Side-chain substitutions in a nanobody against a NarL/FixJ family response regulator

The starting design is a 122-residue nanobody that sits across a helix and a neighboring strand of its target, a DNA-binding NarL/FixJ family response regulator from Actinomycetes. Every structure here is a model, and every verdict on binding is a prediction drawn from it rather than a measurement.

Target: MRGKGPSSAVAVHVAVVDPLPMFQQGVATVLAAAGYAVEEPADVLAWVRRDSRVVVLLTLGGEREWDLLGQLRGKEPAPAVIALLEEGAPVGLGVRAVRAGARSVLWRQVTAGALRRTVDATVDGQAVLPSVVAAALAAGTPTTAGRQSRLSEEQLSWLRRLAVGVTVAQLADDVGYSERAMYRLLHAVYQEMGVRTRVQAIMQAQDSGWLRPETGGPTAGPPGRG

Starting design: EVQLVESGGGVVQPGGSLRLSCAASGFTLSDYSMSWYRQAAGIERELIASIYSDGSLLYVDSVKGRFTISRDNSENTMYLQMNSLRAEDTGLYYCAALIRSGSPSGRYKIYWGQGTLVTVSS

Predicted complex (target, then binder):
Amino acid sequence: MRGKGPSSAVAVHVAVVDPLPMFQQGVATVLAAAGYAVEEPADVLAWVRRDSRVVVLLTLGGEREWDLLGQLRGKEPAPAVIALLEEGAPVGLGVRAVRAGARSVLWRQVTAGALRRTVDATVDGQAVLPSVVAAALAAGTPTTAGRQSRLSEEQLSWLRRLAVGVTVAQLADDVGYSERAMYRLLHAVYQEMGVRTRVQAIMQAQDSGWLRPETGGPTAGPPGRG
Amino acid sequence: EVQLVESGGGVVQPGGSLRLSCAASGFTLSDYSMSWYRQAAGIERELIASIYSDGSLLYVDSVKGRFTISRDNSENTMYLQMNSLRAEDTGLYYCAALIRSGSPSGRYKIYWGQGTLVTVSS
């Protein structure tokens, strides 16, 4: 019996979910040499139910894989996921991966050493992130609750109505303002949120969970920039 | 039965060259990913080069431009041509074969040779 993972009583199994066979072979070469039980399951959701410690290397190449990340997060217990992103991916995708449940993020152009260190650390309960992703998470950590506390319940109700397709003219009529006054009031809301457009305001409110009255999510979208 | 036998190690001066061989038996070498590892004293084995089943190559930065991995399918043998050798290249050199089982999960298993020693000394 050769090279089990570092755990004394429970072997560590690593699933590789990536569309390119040569990448899978490269990852498996490195990790199998390190003693990990490396596998390429057809159905990773079924595979993570095994009676062993698991780590999933998941390449986020499209919305199907992003959905899979969310499904893995919903497992009990949730497996540790290392998200792989294409070289040159925007930093915001790394932030999205962490918010979606990835423990670690790695660029897909990875050295054998960086791959090994990331897997070892993730198995040990640590998170490994590119420094730019970690910086973006830290810079964006002002709580969205702080922005929610700056908007009144009435202002949030306006955003909720706009998000479901109510026009500014309809909103103005519904709440008893002239259309001109309603534009001025919404402009003030956008400035309070740090955005410039209705679409930006709705997207930020959805990302922050403000459009659901019973929950205020701590998550925030990418910071606005000028 | 999978077997890998390395040969071609020896003592060489800095700047010199060596050619290592890895003779494979019990499987067809070109069907699988093959790799060279090295192990310096007191250090874990490190990957240095791979040749994948489709013939594509990988080199780590420390050997890129100096080492060349190749294979001869008719002799079922993989090679490592090492040029411009340095003192830090001293170590035990292993070949490895990555073979995927037909298990339900497609489990990978790595097979090792016994190693061949390369010493680069002034």
């Amino acid at each position: 019996m050769r090279g089990k993972g570092p755990s004394s009583a429970v072997a560590v199994h690593v699933a590789v979910v990536d569309p390119l066979p040569m990448f899978q072979q490269g990852v498996a070469t490195v990790l199998a040499a390190a003693g990990y039980a490396v596998e390429e399951p057809a159905d990773v959701l079924a595979w993570v139910r095994r009676d062993s410690r698991v780590v999933v290397l998941l390449t986020l190449g499209g919305e199907r894989e992003w959905d899979l990340l969310g499904q893995l997060r919903g497992k009990e217990p949730a497996p540790a996921v290392i998200a792989l992103l294409e070289e040159g991916a925007p930093v915001g995708l790394g932030v999205r991966a962490v918010r979606a449940g990835a423990r670690s993020v790695l660029w897909r152009q990875v050295t054998a050493g960086a791959l090994r260190r990331t897997v070892d650390a993730t198995v040990d309960g640590q998170a490994v992130l590119p420094s730019v992703v970690a910086a973006a998470l830290a810079a964006g950590t002002p709580t969205t609750a702080g922005r929610q506390s700056r908007l009144s319940e009435e202002q949030l109700s306006w955003l909720r109505r706009l998000a479901v397709g109510v026009t500014v003219a309809q909103l103005a009529d519904d709440v008893g303002y002239s259309e001109r006054a309603m534009y001025r009031l919404l402009h003030a809301v956008y400035q309070e949120m740090g955005v410039r457009t209705r679409v930006q305001a709705i997207m930020q409110a959805q990302d922050s969970g403000w459009l659901r009255p019973e929950t205020g999510g701590p998550t925030a979208g990418p910071p606005g920039r000028g | 039965e999978v077997q890998l036998v390395e040969s071609g190690g020896g003592v060489v001066q800095p700047g010199g060259s060596l050619r290592l061989s890895c003779a494979a038996s019990g499987f067809t070498l070109s069907d699988y990913s093959m790799s060279w590892y090295r192990q310096a004293a007191g250090i874990e084995r490190e990957l240095i080069a791979s040749i994948y089943s489709d013939g594509s190559l990988l080199y780590v930065d420390s050997v890129k431009g100096r080492f060349t991995i190749s294979r001869d399918n008719s002799e079922n043998t993989m090679y490592l041509q090492m040029n411009s050798l340095r003192a830090e290249d001293t170590g035990l050199y292993y070949c490895a074969a990555l073979i995927r089982s037909g298990s339900p999960s497609g489990r990978y298993k790595i097979y090792w040779g016994q190693g061949t020693l390369v010493t680069v000394s002034s």

Numbering is sequential along each chain and follows no antibody scheme. The target helix, from M22 to A33, meets binder S33 in CDR1, Y52, S53 and D54 in CDR2, L98, Y108 and I110 in CDR3, and framework Y37 and W112. CDR3 also runs along the target strand from V38 to E40, while framework E44 forms a salt bridge with target R116. Each mutant is made from and ranked against the baseline, the best design so far.

Does L98->H reduce predicted binding to the target?

Result: Yes, sharply. Binder L98 in CDR3 rests against target Q25, A28 and T29, and with histidine the model finds no reliable placement for the nanobody. A polar ring probably suits this methyl-bearing patch less well than leucine does.

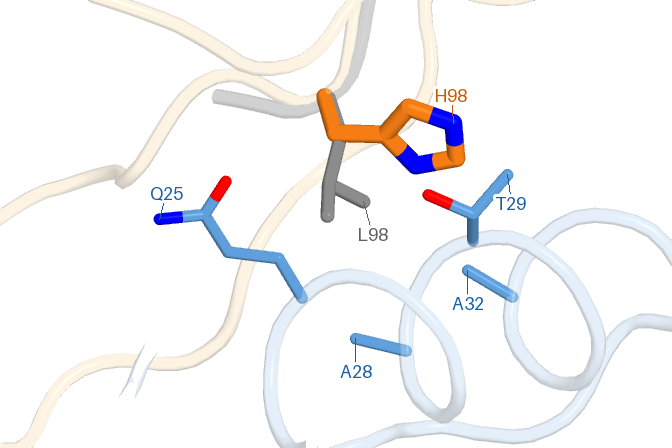
L98->H laid onto the baseline pose, with the old side chain gray, the new one orange, and target Q25, A28, T29 and A32 blue. In every panel, a dashed line is a polar contact in that particular model; the text goes by what most predictions agree on, which may be fewer bonds.

Is the S35->R mutant predicted to bind worse than the baseline?

Result: Yes, far worse. Binder S35 in CDR1 only grazes target T29, and the mutant's binding position is uncertain. There may be too little room against the helix for a long, charged side chain.

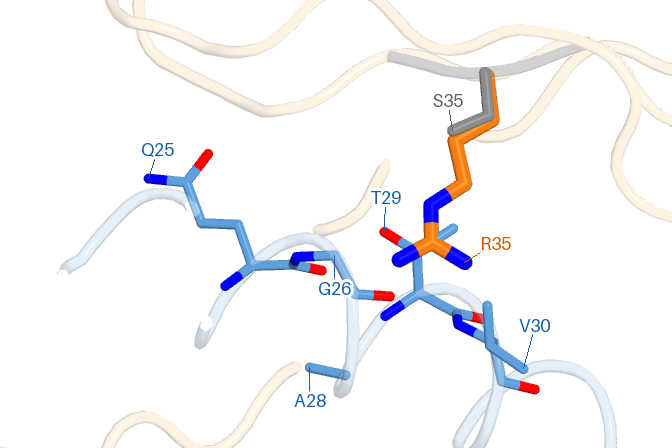
S35->R laid onto the baseline pose near target Q25, G26, A28, T29 and V30.

Is the Y108->N mutant expected to be a poorer binder?

Result: Yes, much poorer. Binder Y108 in CDR3 spans helix and strand, touching target A28, V38 and E40 and sharing a backbone hydrogen bond with V38. Asparagine yields no convincing complex, which suggests that the ring matters beyond the backbone pairing.

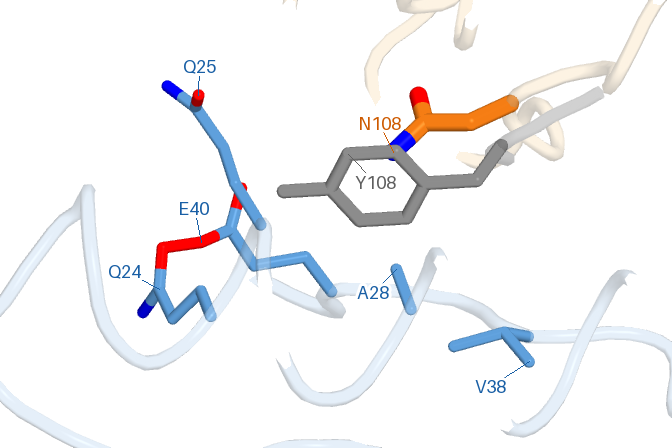
Y108->N laid onto the baseline pose near target A28, V38 and E40.

Is the Y52->N mutant modeled to bind more tightly or more loosely?

Result: More loosely. Binder Y52 in CDR2 covers target M22, Q25 and G26, and the mutant cannot be placed with certainty. Glycine leaves an open spot on the helix that a broad ring probably fills better than a short amide.

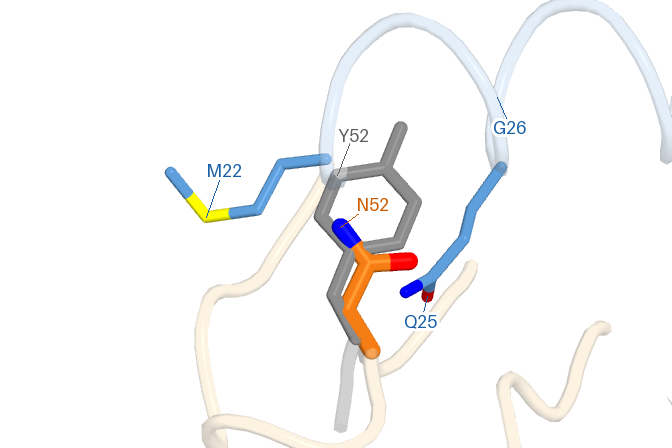
Y52->N beside target M22, Q25 and G26.

Would Y108->I tighten or loosen the predicted grip?

Result: Loosen it greatly. No dependable arrangement replaces the tyrosine's contacts with target A28, V38 and E40. Hydrophobicity alone seems insufficient, perhaps because isoleucine lacks the ring's reach and flat face.

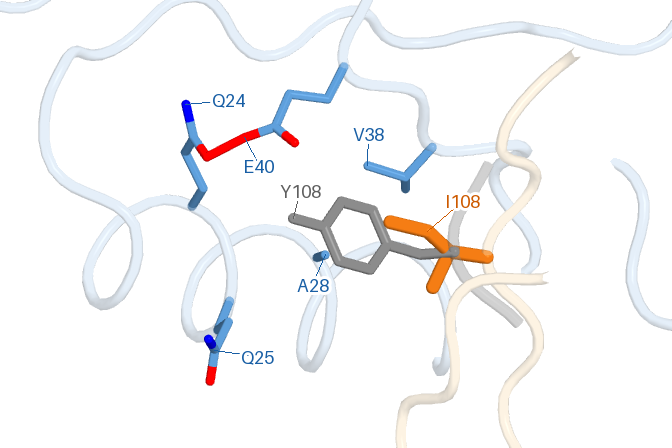
Y108->I laid onto the baseline pose near target A28, V38 and E40.

After R100->Y, is the binder expected to attach better than before?

Result: No, far less well. Binder R100 in CDR3 forms a salt bridge with target E40, which neutral tyrosine cannot reproduce. Losing the charge pair may be why the model no longer settles on a binding position.

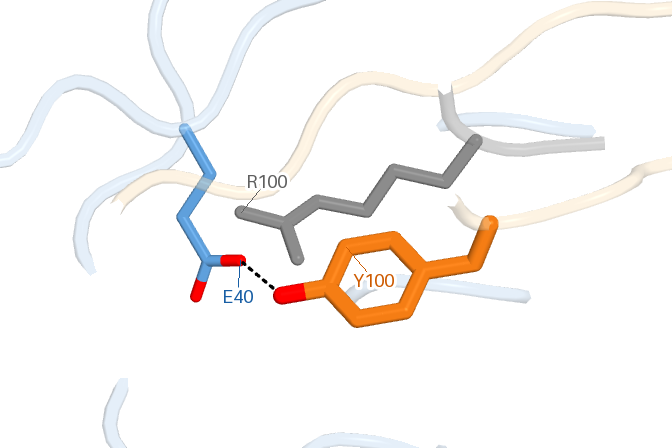
R100->Y beside target E40.

Does G106->Y reduce predicted binding?

Result: No, it increases it greatly, and this mutant becomes the baseline. Binder G106 in CDR3 only brushes target V38, E39 and E40, whereas Y106 lies against E40 and bonds to it backbone to backbone. Nearby, binder P104 gains contact with target A42, and binder S105 meets target P41 and hydrogen-bonds to the A42 backbone. Replacing flexible glycine probably steadies the loop as well as adding surface.

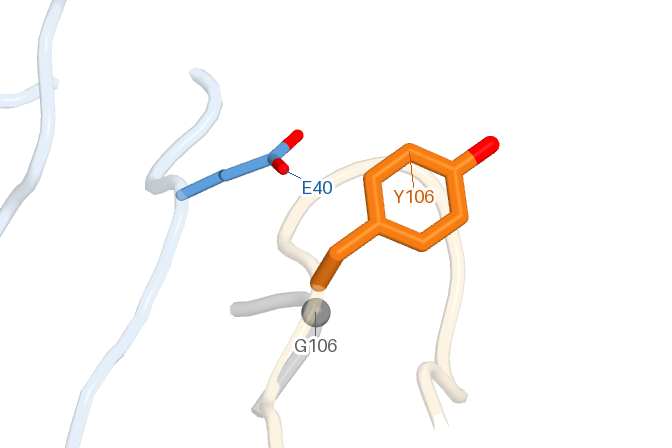
G106->Y beside target E40.

Is the R100->H mutant computed to be worse at binding than the baseline?

Result: Yes, far worse. Histidine is shorter than arginine and mostly uncharged at neutral pH, so it is unlikely to sustain the salt bridge to target E40. The resulting complex is too uncertain to describe.

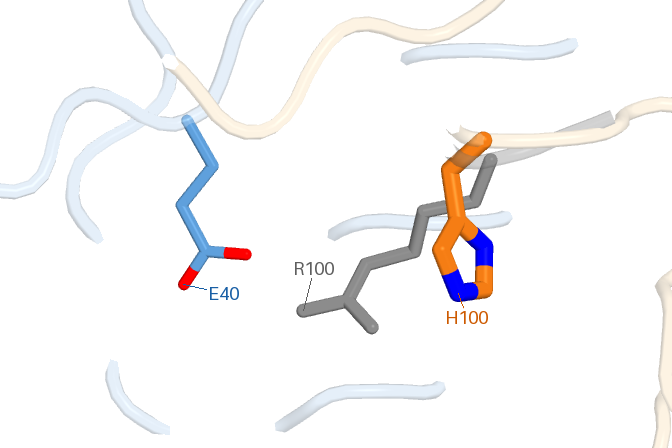
R100->H beside target E40.

Is the S33->A mutant a poorer binder in the prediction?

Result: No, it is a better one, and it becomes the baseline, keeping Y106. Both serine and alanine at this CDR1 position touch target Q25. Elsewhere, a close approach between like charges, binder R107 and target R50, disappears. That relief may help, as may shedding a hydroxyl at the interface, but the local contacts do not explain the gain.

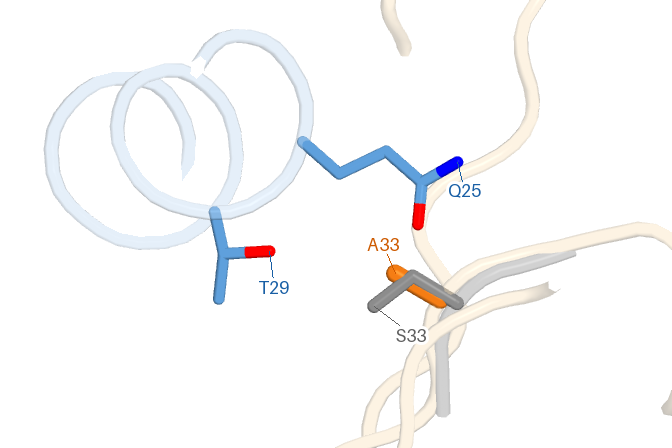
S33->A beside target Q25 and T29.

With A33->V and Y108->L together, is the binder predicted to hold more tightly or more loosely?

Result: Much more loosely. In the baseline, binder A33 touches target Q25, and binder Y108 now hydrogen-bonds to target E40 alongside its earlier contacts. The double mutant has no trustworthy placement. Losing the ring fits the other results at position 108, but valine may contribute too.

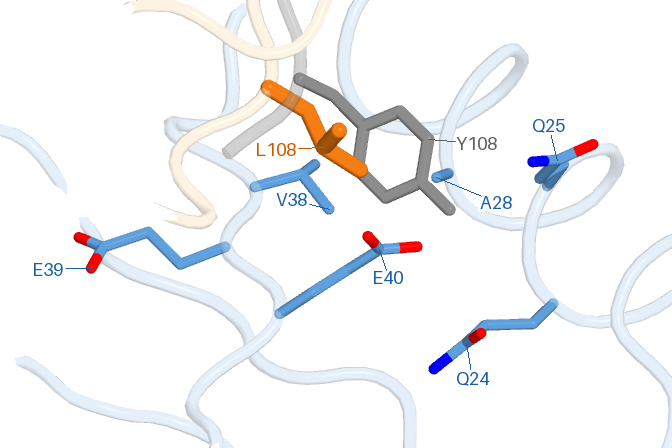
Y108->L beside target A28, V38, E39 and E40.

Would S53->F tighten or loosen the modeled grip?

Result: Loosen it a great deal. Binder S53 in CDR2 hydrogen-bonds to target Q25 through both backbone and side chain. Phenylalanine leans on target P21 and Q25 but loses that bonding, apparently a poor exchange beside a polar amide.

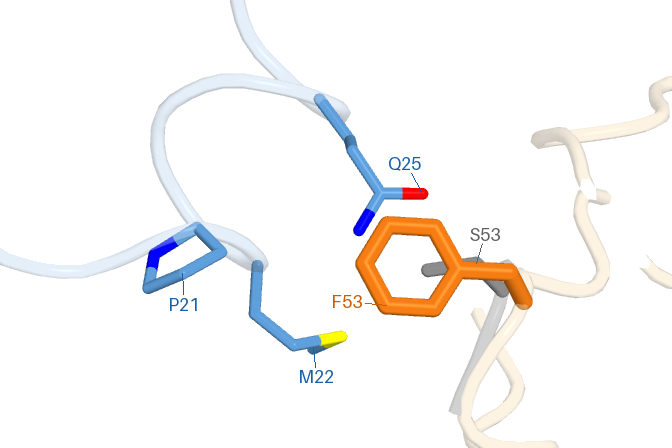
S53->F beside target P21, M22 and Q25.

After Y106->N, is the binder predicted to attach better?

Result: No, less well. Asparagine keeps the packing and backbone pairing with target E40 and even adds a hydrogen bond to its backbone. However, binder P104 and S105 lose their hold on target P41 and A42, suggesting that tyrosine helps by positioning its neighbors.

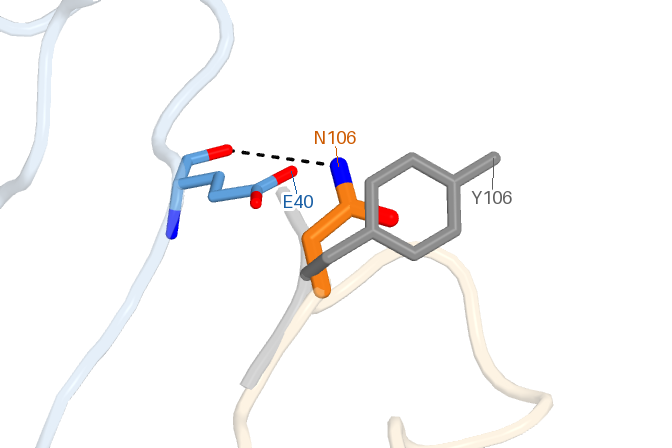
Y106->N beside target E40.

Do L98->T and R100->H together reduce predicted binding?

Result: Yes, severely, leaving no clear binding position. Threonine offers less nonpolar surface than leucine to target Q25, A28 and T29, and histidine probably forfeits the salt bridge to target E40. R100->H is already very damaging alone, so the cost of threonine is unknown.

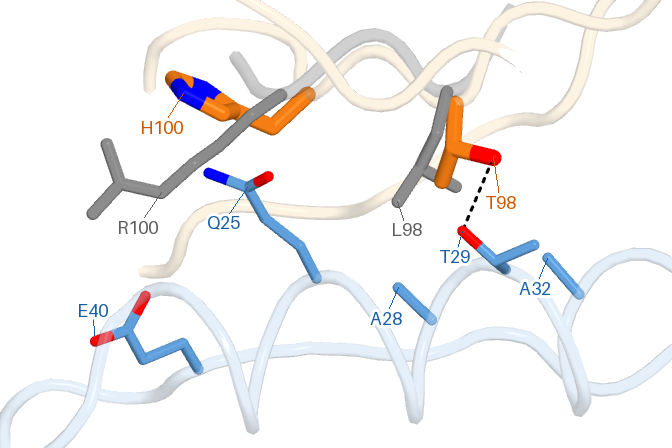
L98->T and R100->H beside target Q25, A28, T29, A32 and E40.

Is the mutant with D54->W and S105->W expected to bind worse than the baseline?

Result: Yes, far worse. In CDR2, D54 touches target M22, while W54 also reaches P21 and Q25. In CDR3, W105 keeps target P41 and adds target W47, but gives up serine's hydrogen bond to the A42 backbone. Binder S56 and Y108 gain contact with target M22 and Q25 respectively, yet binder S53 loses its bonding to Q25 and binder P104 leaves A42. The bulk seems to displace useful polar contacts, though neither substitution can be blamed alone.

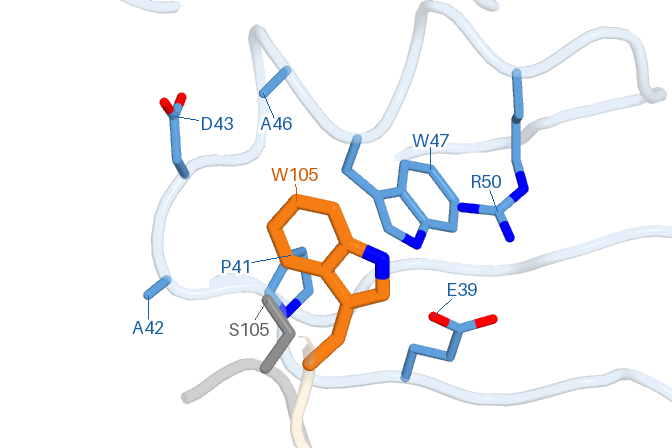
S105->W beside target P41, A42 and W47.

Is the Y108->S mutant modeled as a poorer binder?

Result: Yes, much poorer. Its placement on the target is unresolved. Serine retains a hydroxyl but is probably too short to span target A28, V38 and E40 or to reproduce tyrosine's hydrogen bond to E40.

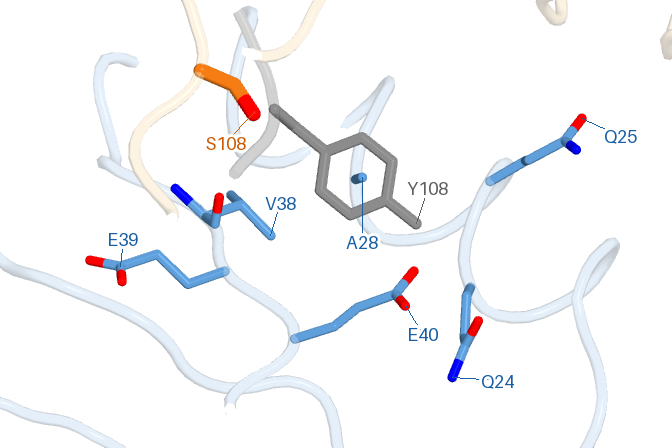
Y108->S laid onto the baseline pose near target A28, V38 and E40.

With S53->T and R107->V together, is binding predicted to be tighter or looser?

Result: Tighter, and both substitutions enter the baseline. Binder T53 preserves the hydrogen bonding to target Q25 and adds packing against it, plausibly through its extra methyl group. In CDR3, V107 touches target E39 as arginine does, so that contact needs no positive charge. The gain cannot be assigned to either substitution separately.

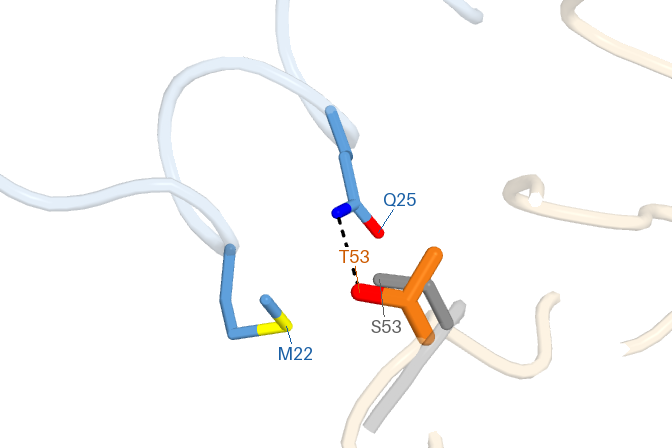
S53->T beside target M22 and Q25.

The top-ranked design carries S33->A, S53->T, G106->Y and R107->V. It is predicted to bind far better than the start, and its interface is modeled with confidence.

Final design: EVQLVESGGGVVQPGGSLRLSCAASGFTLSDYAMSWYRQAAGIERELIASIYTDGSLLYVDSVKGRFTISRDNSENTMYLQMNSLRAEDTGLYYCAALIRSGSPSYVYKIYWGQGTLVTVSS

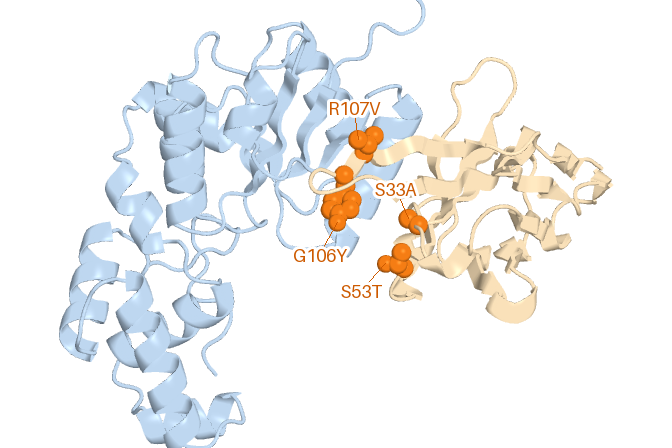
The whole final complex, with the target pale blue, the binder pale orange and the side chains that differ from the start as orange spheres.

Along the target helix, the predictions favor nonpolar leucine at binder position 98, tyrosine at 52, alanine at 33, and a small hydroxyl-bearing residue at 53 that bonds to target Q25. Along the strand, they favor binder Y108 bridging to the helix, R100 pairing with target E40, and Y106, which appears to hold the loop against target P41 and A42. Valine serves at binder position 107, at least alongside T53. The contacts of binder Y37, E44, I110 and W112 persist in the final design but are untested.

The predictions argue against replacing the tyrosines at binder positions 52, 106 and 108 with smaller side chains, removing the charge at 100, or putting histidine at 98. They also disfavor arginine at 35, phenylalanine at 53 and paired tryptophans at 54 and 105. Added bulk appears to help where it extends the hydrogen bonding around target Q25, E40 and A42 or leaves it intact, and to hurt where it displaces it.